Interviewer: The target is a polymerase nucleotidyl transferase domain-containing protein from Verrucomicrobiae.

Target sequence: MKIGFDNLAMARVCRAHGVAKLESFGSVLRADFRPDSDVDLLATLRPEAESRTGLLEWVGLREELADLFGRPVDLLSRPLVERSRNPFRKAAILNHTETLYAEG

Starting antibody Fv, numbered sequentially along each chain: VH: EVQLQQSGPGLVKPSQTLSLTCAISGDSITSPLVKWNWIRQSPSRGLEWLGRTRVYLPGGNDYAVSVKSRITINPDTSKNQFSLQLNSVTPEDTAVYYCARRGRNLNRKGSPGGLDVWGQGTMVTVSS VL: QAVVTQPASVSGSPGQSITISCTGTSSDVRRYNYISWYQQHPGKAPKLIIYEVSKRPSGISYRFSGSKSGNTASLTISGLQAEDEANYYCSSAGYRMSFGGGTKVTVL

In silico complex, binder last:
């Protein structure tokens, strides 16, 4: 992986927020990734967590992940990306991911 | 104006538990996305982060590895306070102890932040 | 484990600019990209003066500025004044905070 992080802390944050899967994409996977680059993340929530997650809970998850990585984080919803009507953006994100956390 | 007021004994005997309290005014311990921290400072160790609590996150306590077996941080929402307990203290735990707030970040991108409000500090001496 | 280092002292005359360095010691410098700076006068609590490398909280003089190059962050104090005599600490933000050893600034 191109990013170092605490696996136990990642698991705790993801469980507390009902995250089923967390993936990285974008610049973290590319050769032009810099030490000060943002981290682009794609989250899949458990269904029950998705229905209970409003803006404040989403921002809270993003802030916890930013603390974990020690840098700014962009956090996208995988289901929302999958529903995108822009096929080039969808493919650019979904076809080039690396799994950072998966439950089970 | 957010203020943090510390209280607790300044002298603790070895092997006992150090207990301190941080009272919050001008903000709520339940404020969303706000994190509440304990830090200590000694000539030999400098500034050392001990841990934090955050009421908005279930299981939201994080502790420094060096003290995690001995430390507990508890929020008390009814009194708008949070506490520090450090068990089995030794003279090496002698320090000035600070509580501190990390405010919320509502920017579009999440980012790490600093400790923007500090308590006045409590000098704790561990001695027989 | 110390993850950032600072010089022990820096001095300057009134009106000069001084710079304090804060260098990451970890082999993975990406973990320590975000630095905060604190000013501490004797007997007082630390006070946040810079966060996210270069941002100033409300009420902090624009004489204080921050920057970063590679694994080294810098705090610059321009127009040095007697009240700037204090200890200055950098810290790496992140999951577990780490503080530098501190730099004593002396105004000559």
């Amino acid at each position: 992986m191109k990013i170092g992080f605490d696996n136990l802390a990642m698991a705790r944050v993801c469980r507390a927020h009902g995250v089923a899967k967390l993936e990285s994409f974008g610049s973290v996977l590319r050769a032009d990734f810099r030490p000060d680059s943002d981290v682009d993340l794609l989250a899949t929530l458990r269904p029950e967590a998705e229905s209970r997650t409003g803006l404040l809970e989403w921002v809270g998850l993003r802030e916890e992940l930013a603390d974990l990585f020690g840098r700014p984080v962009d956090l996208l919803s995988r289901p929302l990306v999958e529903r995108s009507r822009n096929p080039f953006r969808k493919a650019a994100i979904l076809n080039h991911t690396e799994t950072l956390y998966a439950e089970g | 104006e957010v203020q943090l007021q510390q209280s607790g004994p300044g002298l603790v005997k070895p092997s006992q538990t150090l207990s301190l309290t941080c009272a919050i005014s001008g903000d709520s311990i339940t404020s969303p996305l706000v994190k509440w921290n304990w830090i200590r400072q000694s000539p030999s160790r400098g500034l050392e982060w001990l841990g934090r609590t955050r009421v908005y996150l279930p299981g939201g306590n994080d502790y420094a590895v060096s003290v995690k077996s001995r430390i507990t941080i508890n929020p008390d929402t009814s009194k708008n306070q949070f506490s520090l307990q450090l068990n089995s203290v030794t003279p090496e735990d002698t320090a000035v102890y600070y509580c501190a707030r990390r405010g919320r970040n509502l920017n579009r991108k999440g980012s790490p932040g600093g400790l923007d409000v500090w308590g006045q500090g409590t000098m704790v001496t561990v001695s027989s | 484990q110390a993850v950032v280092t600072q010089p022990a002292s820096v001095s300057g005359s009134p009106g000069q600019s001084i710079t304090i360095s804060c260098t990451g010691t970890s082999s993975d410098v990406r973990r320590y990209n975000y630095i905060s700076w604190y000013q501490q006068h004797p007997g007082k609590a630390p006070k946040l003066i810079i966060y996210e490398v270069s941002k100033r909280p409300s009420g902090i003089s624009y004489r204080f500025s921050g920057s970063k190059s590679g694994n080294t962050a810098s705090l610059t104090i321009s127009g040095l004044q007697a009240e700037d005599e204090a200890n200055y600490y950098c810290s790496s933000a992140g999951y577990r905070m780490s503080f530098g050893g501190g730099t004593k600034v002396t105004v000559l």

Designer: Every structure and outcome here is a computed prediction, with no measured affinity behind it.

Interviewer: How would you describe the impact of heavy K35N on binding?

Designer: Strongly negative, by prediction. Heavy Lys35, in CDR-H1, forms salt bridges with target Glu64 and Asp67. The asparagine variant has no reliable pose, but a shorter, neutral side chain is probably a poor partner for those acids. The starting design remains the incumbent.

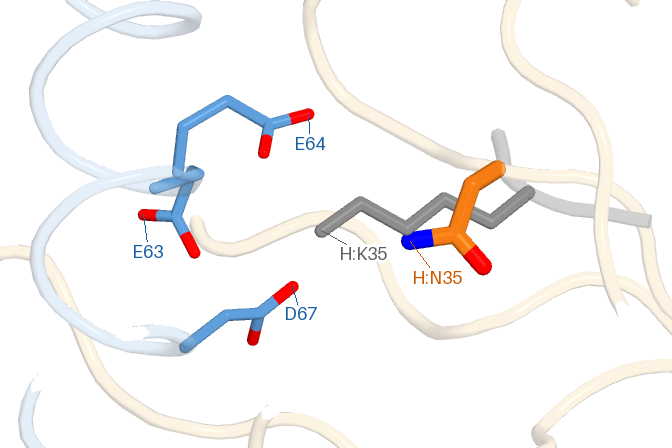
Heavy K35N near target Glu63, Glu64 and Asp67, with the old side chain gray, the new one orange and target residues blue. Here and below, any dashes link polar atoms that lie close in one sampled model; the description keeps to bonds found in a majority of the models.

Interviewer: If we make heavy R54E and light R30G together, do we lose affinity?

Designer: Yes, predicted affinity falls sharply. Heavy Arg54 in CDR-H2 pairs with target Glu64, though it also sits near the like-charged target Arg12. Light Arg30 in CDR-L1 lies against target Phe33, Pro35 and Arg71. One replacement reverses a charge and the other removes a side chain, but the variant's placement is uncertain and I can't divide the blame.

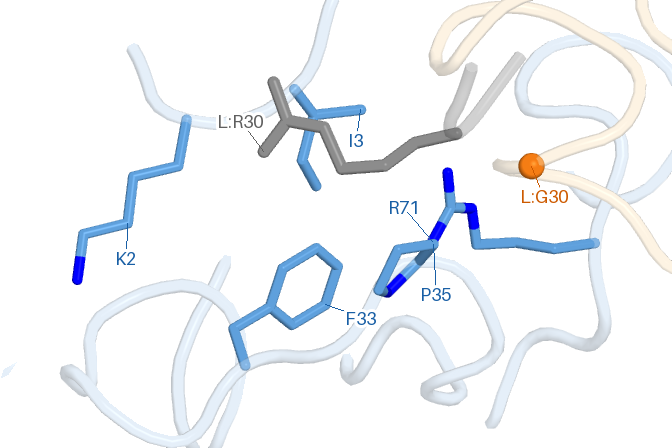
Light R30G, laid onto the earlier pose, near target Phe33, Pro35 and Arg71.

Interviewer: I'm tempted to drop heavy K35D from the panel. Would that mean missing a better binder?

Designer: No, drop it; predicted binding declines steeply. No dependable pose emerges, but aspartate would put a negative charge beside target Glu64 and Asp67. Since neutral asparagine also fares badly, losing the lysine's salt bridges may be damaging enough without any repulsion.

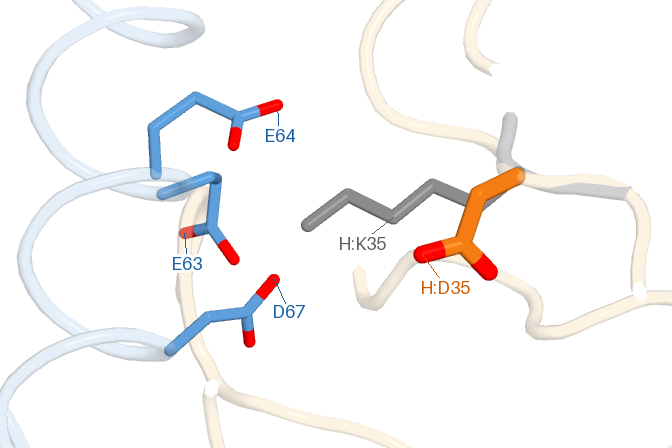
Heavy K35D, laid onto the earlier pose, near target Glu63, Glu64 and Asp67.

Interviewer: What's the binding verdict on heavy K109N?

Designer: Unfavorable: weaker predicted binding. Heavy Lys109 in CDR-H3 forms salt bridges with target Asp38 and Asp74, whereas asparagine only grazes target Arg62, Pro72 and Val73. Some light-chain contacts shift too, but the likeliest cause is the missing positive charge at this acidic pair.

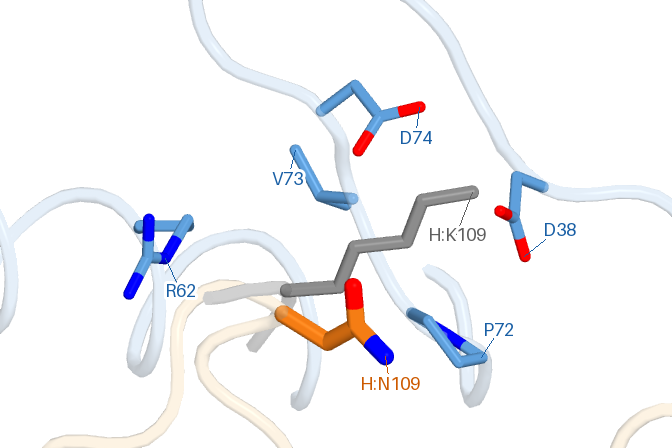
Heavy K109N with target Asp38, Arg62, Pro72, Val73 and Asp74.

Interviewer: How would heavy G110I affect binding?

Designer: Negatively, the prediction says. Heavy Gly110 makes a backbone-to-backbone hydrogen bond with target Val73, on a strand. The variant can't be placed with confidence, but a bulky, branched side chain may obstruct that close approach or disfavor the loop shape glycine allows.

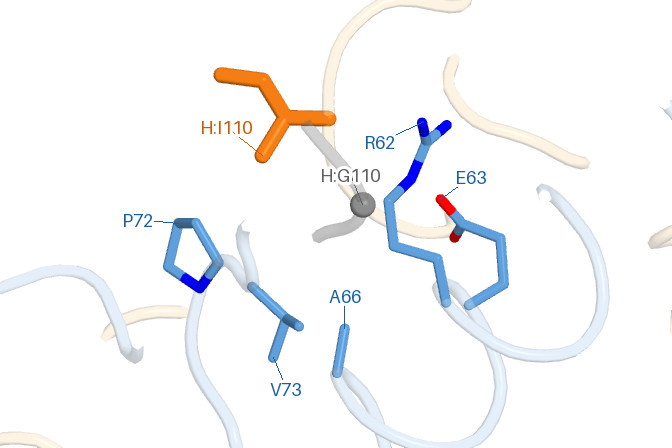
Heavy G110I, laid onto the earlier pose, near target Glu63, Ala66, Pro72 and Val73.

Interviewer: If we make heavy R102H, do we lose affinity?

Designer: Yes, a great deal in the model. Heavy Arg102 in CDR-H3 forms salt bridges with Glu63 and Asp67 on a target helix. The new pose is unresolved, but histidine is shorter and mostly neutral, so it probably can't sustain them.

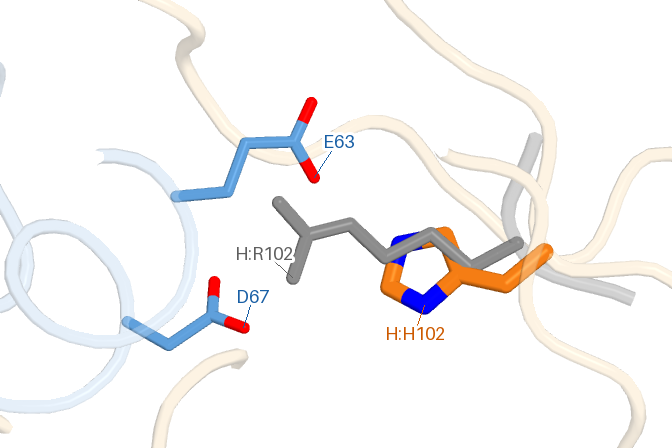
Heavy R102H near target Glu63 and Asp67.

Interviewer: Would dropping the pair heavy G110L and heavy S111N mean missing a better binder?

Designer: No, binding is expected to decline. Heavy Gly110's bond to target Val73 and heavy Ser111's packing against target Pro72 both disappear, and the new residues merely brush target Glu63. Heavy Lys109 also loses its packing against target Asp74. That fits a need for glycine, although either replacement could contribute.

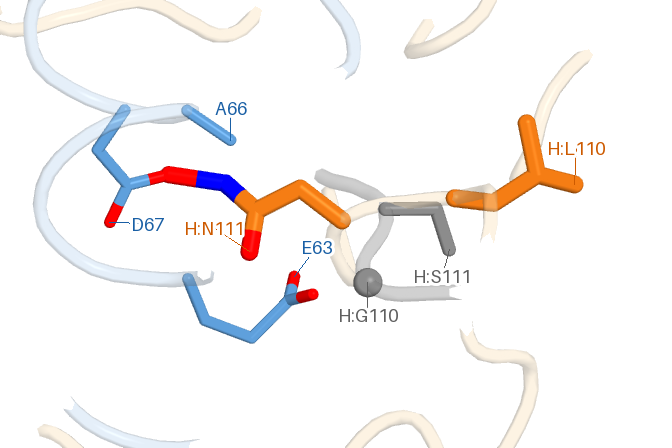
Heavy G110L and S111N, with the old binder laid onto the new pose, near target Glu63, Ala66 and Asp67.

Interviewer: What's the verdict on heavy N61M with light R30K?

Designer: Indifferent: no real change in predicted binding. Heavy position 61 in CDR-H2 hardly reaches target Arg12 with either side chain. Light Lys30 gives up the arginine's hydrogen bonds and packing, keeping only a faint contact with target Arg71. Those contacts may be worth less than they look. The incumbent stays.

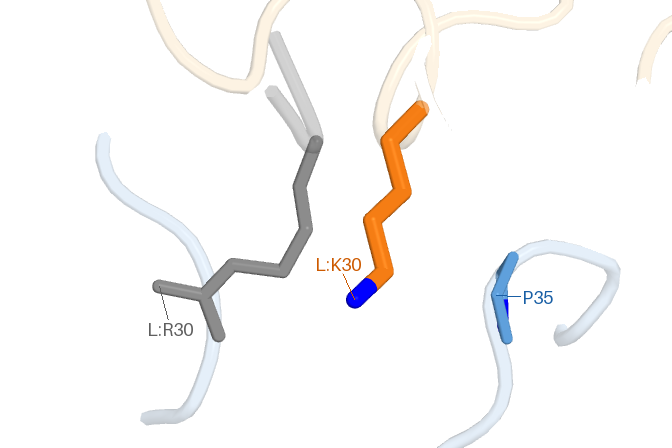
Light R30K, with the old binder laid onto the new pose, near target Pro35.

Interviewer: How would you describe the impact of heavy N107G?

Designer: Negligible, by prediction. Heavy Asn107 in CDR-H3 hydrogen-bonds to target Arg62 through its backbone, and glycine retains only a glancing contact. Neither that bond nor the side chain seems essential, but the replacement isn't carried forward.

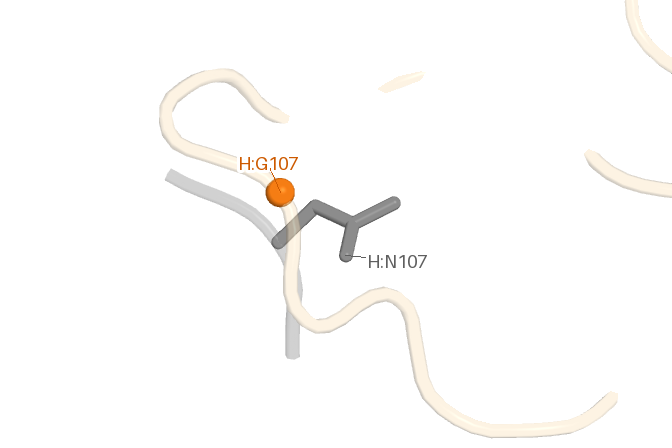
Heavy N107G, with no target residue close enough to draw.

Interviewer: If we make heavy S31K and heavy G60L, do we lose affinity?

Designer: No, we are predicted to gain it. Heavy position 31 in CDR-H1 has no stable target contact before or after. Heavy Gly60 in CDR-H2 has none either, but leucine packs against Arg12 and Val13 on a target helix, while heavy Arg54 loses its packing against target Glu64. The added nonpolar contact is a plausible cause, though it isn't tested separately from the lysine. Both replacements enter the new incumbent.

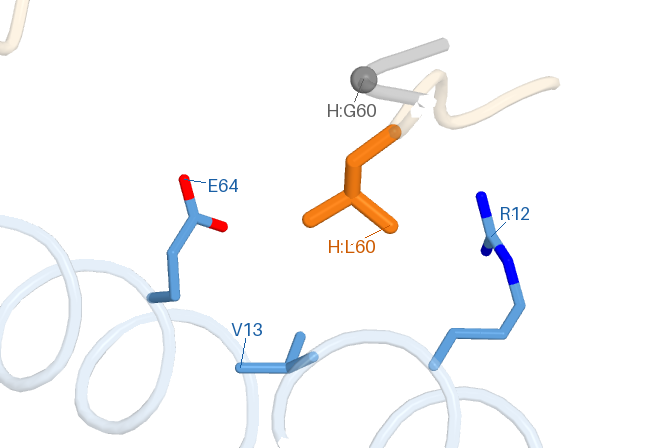
Heavy G60L with target Arg12, Val13 and Glu64.

Interviewer: I'm tempted to drop light V53N. Would I miss a better binder?

Designer: Yes, keep it; it is predicted to bind better and joins the incumbent. Neither residue at this CDR-L2 position holds a contact with the target, so the effect looks indirect. In CDR-L1, light Tyr32 takes over from light Val29 against target Pro35, light Asn33 packs against target Gly70, and light Tyr34 gains a backbone hydrogen bond to that glycine. Light Arg30 also loses its like-charge approach to target Arg71. The neighboring loop may simply sit better.

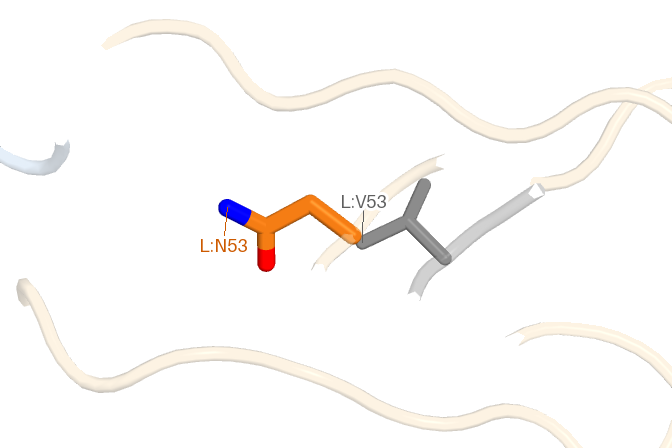
Light V53N, with no target residue close enough to draw.

Interviewer: What's the binding verdict on light N33L?

Designer: Unfavorable: weaker modelled binding. Light Asn33 rests against target Gly70 and hydrogen-bonds to target Arg71. Leucine packs against target Asp36 and Arg71, but its side chain can't hydrogen-bond. Light Tyr32 loses target Pro35, and light Tyr34 and Ala93 lose target Gly70, suggesting that the small polar residue helps seat this region.

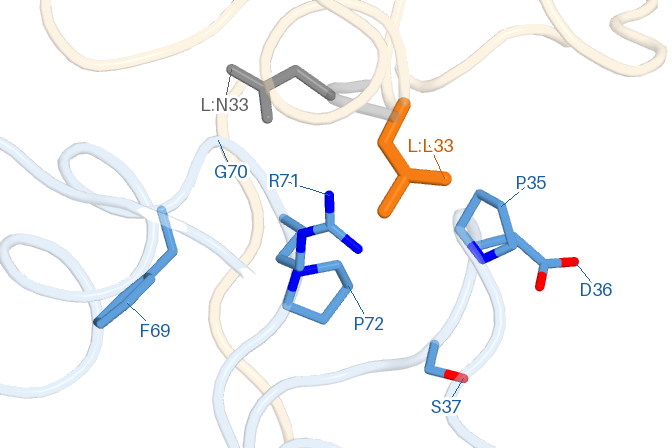
Light N33L with target Pro35, Asp36, Gly70 and Arg71.

Interviewer: What impact does heavy S111R have?

Designer: A negligible one, in the prediction. In the incumbent, heavy Ser111 only skims target Glu63, Ala66 and Pro72. Arginine packs against that proline, but light Asn33 and Ala93 lose their packing against target Gly70. The changes may cancel, and serine stays.

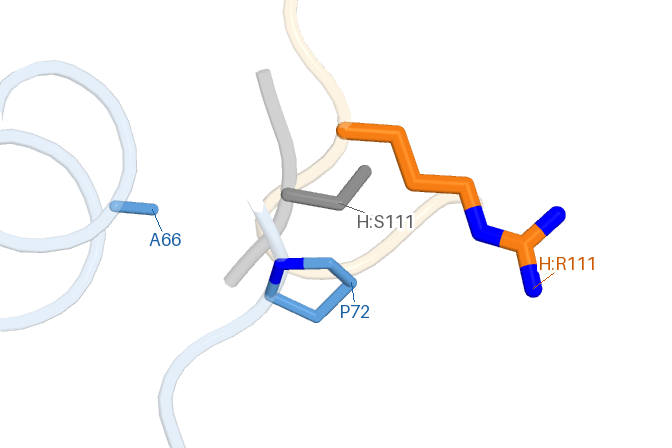
Heavy S111R with target Ala66 and Pro72.

Interviewer: If we make heavy N105R and heavy R108A, do we lose affinity?

Designer: Yes, computed affinity falls. Both lie in CDR-H3. Heavy position 105 remains in marginal contact with target Glu63, and heavy Ala108 keeps the arginine's backbone hydrogen bond to target Arg62. The contacts don't explain the decline or single out either replacement.

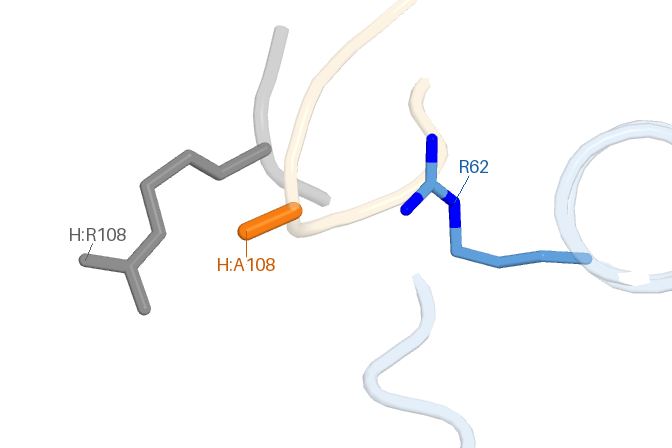
Heavy R108A beside target Arg62.

Interviewer: Suppose I drop heavy G110D with heavy P112G. Am I missing a better binder?

Designer: No, predicted binding declines. Heavy Gly110's bond to target Val73 goes, as does heavy Pro112's packing against target Gly70 and Arg71, and neither new residue settles against the target. Heavy Asn107 and Lys109 lose contacts too. Removing both a flexible glycine and a rigid proline may reshape CDR-H3, though their effects can't be separated.

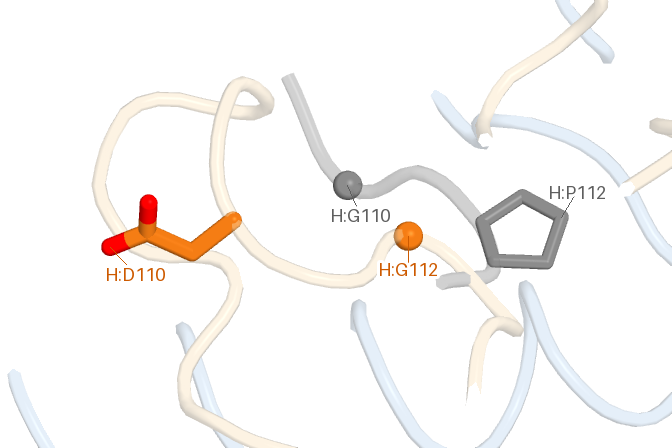
Heavy G110D and P112G, with the old binder laid onto the new pose and no target residue close enough to draw.

Interviewer: What's the verdict on light Y32F?

Designer: Unfavorable: binding is predicted to weaken. Light Tyr32 packs against target Pro35, while phenylalanine finds no lasting contact. Light Asn33, Tyr34 and Ala93 also lose contacts with target Gly70, and a new salt bridge from heavy Arg52 to target Asp67 apparently doesn't compensate. Only a hydroxyl is removed, so it may help position the loop.

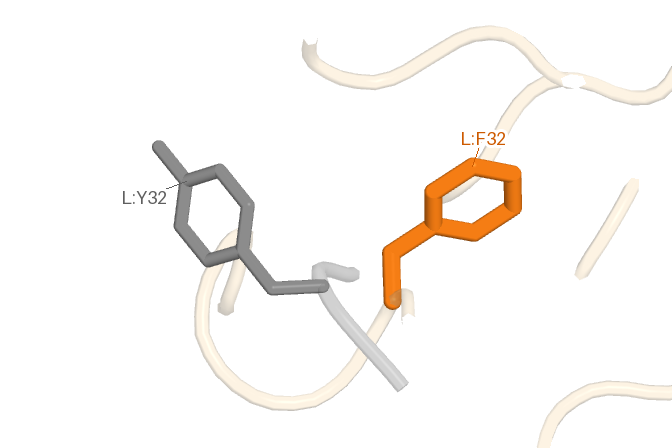
Light Y32F, with the old binder laid onto the new pose and no target residue close enough to draw.

Interviewer: How would you describe the impact of heavy L33I with heavy R54S?

Designer: Negative, by prediction. Heavy Leu33 in CDR-H1 packs against target Leu56 and Val59, whereas isoleucine reaches only the valine. Serine gives up heavy Arg54's salt bridge to target Glu64. Heavy Arg52 picks up that acid, but heavy Lys35 loses target Asp67, and hydrogen bonds to target Arg12 disappear. Poorer packing, disturbed charge pairing or both could be responsible.

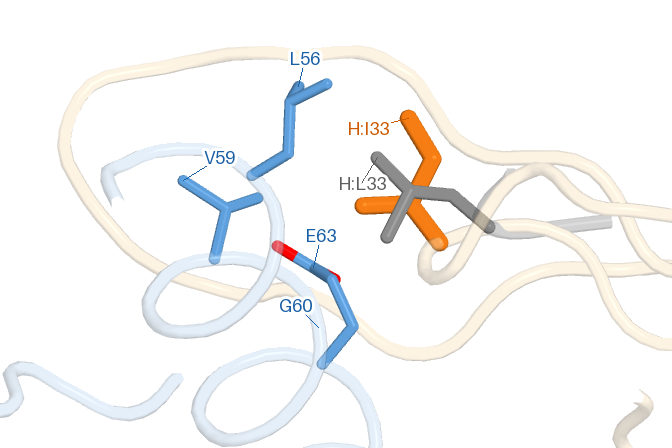
Heavy L33I with target Leu56, Val59, Gly60 and Glu63.

Interviewer: Which design is best overall?

Designer: The incumbent carrying heavy S31K, heavy G60L and light V53N. It is predicted to bind far better than the start, with moderate confidence in the modelled interface.

Its sequence is: VH: EVQLQQSGPGLVKPSQTLSLTCAISGDSITKPLVKWNWIRQSPSRGLEWLGRTRVYLPGLNDYAVSVKSRITINPDTSKNQFSLQLNSVTPEDTAVYYCARRGRNLNRKGSPGGLDVWGQGTMVTVSS VL: QAVVTQPASVSGSPGQSITISCTGTSSDVRRYNYISWYQQHPGKAPKLIIYENSKRPSGISYRFSGSKSGNTASLTISGLQAEDEANYYCSSAGYRMSFGGGTKVTVL

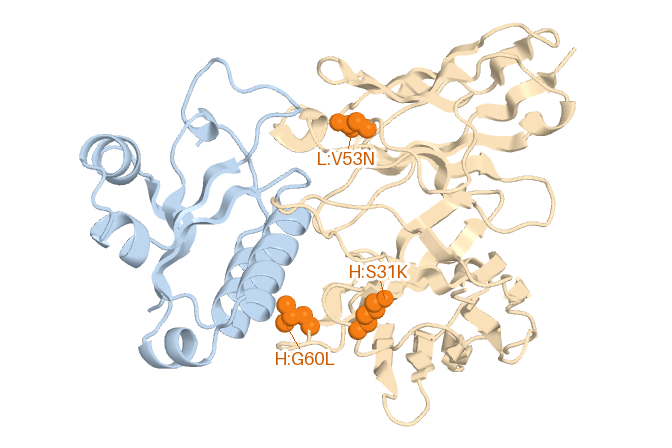
The whole final complex, with the target pale blue, the binder pale orange and side chains that differ from the start as orange spheres.

Interviewer: What does this target want from a binder?

Designer: The predictions favor long, positive side chains facing its acids: heavy Lys35 at target Glu64 and Asp67, heavy Arg102 at target Asp67, and heavy Lys109 at target Asp38 and Asp74. Heavy Arg54 probably belongs with them, though it is only replaced in paired trials.

They also favor heavy Gly110 against the backbone of target Val73, light Tyr32 on target Pro35, and the small, polar light Asn33 at target Gly70 and Arg71, with light Asn53 apparently helping indirectly. Paired trials give more tentative support to nonpolar packing by heavy Leu60 at target Val13, heavy Leu33 at target Leu56 and Val59, and heavy Pro112 at target Gly70 and Arg71. Light Tyr95 and Arg96 contact the target around Asp6 in the model, but are untested.

Heavy positions 107 and 111 look more tolerant. The predictions argue against neutralizing or reversing the key positive charges, adding a side chain at heavy position 110, or stripping the polar groups from light Tyr32 and Asn33.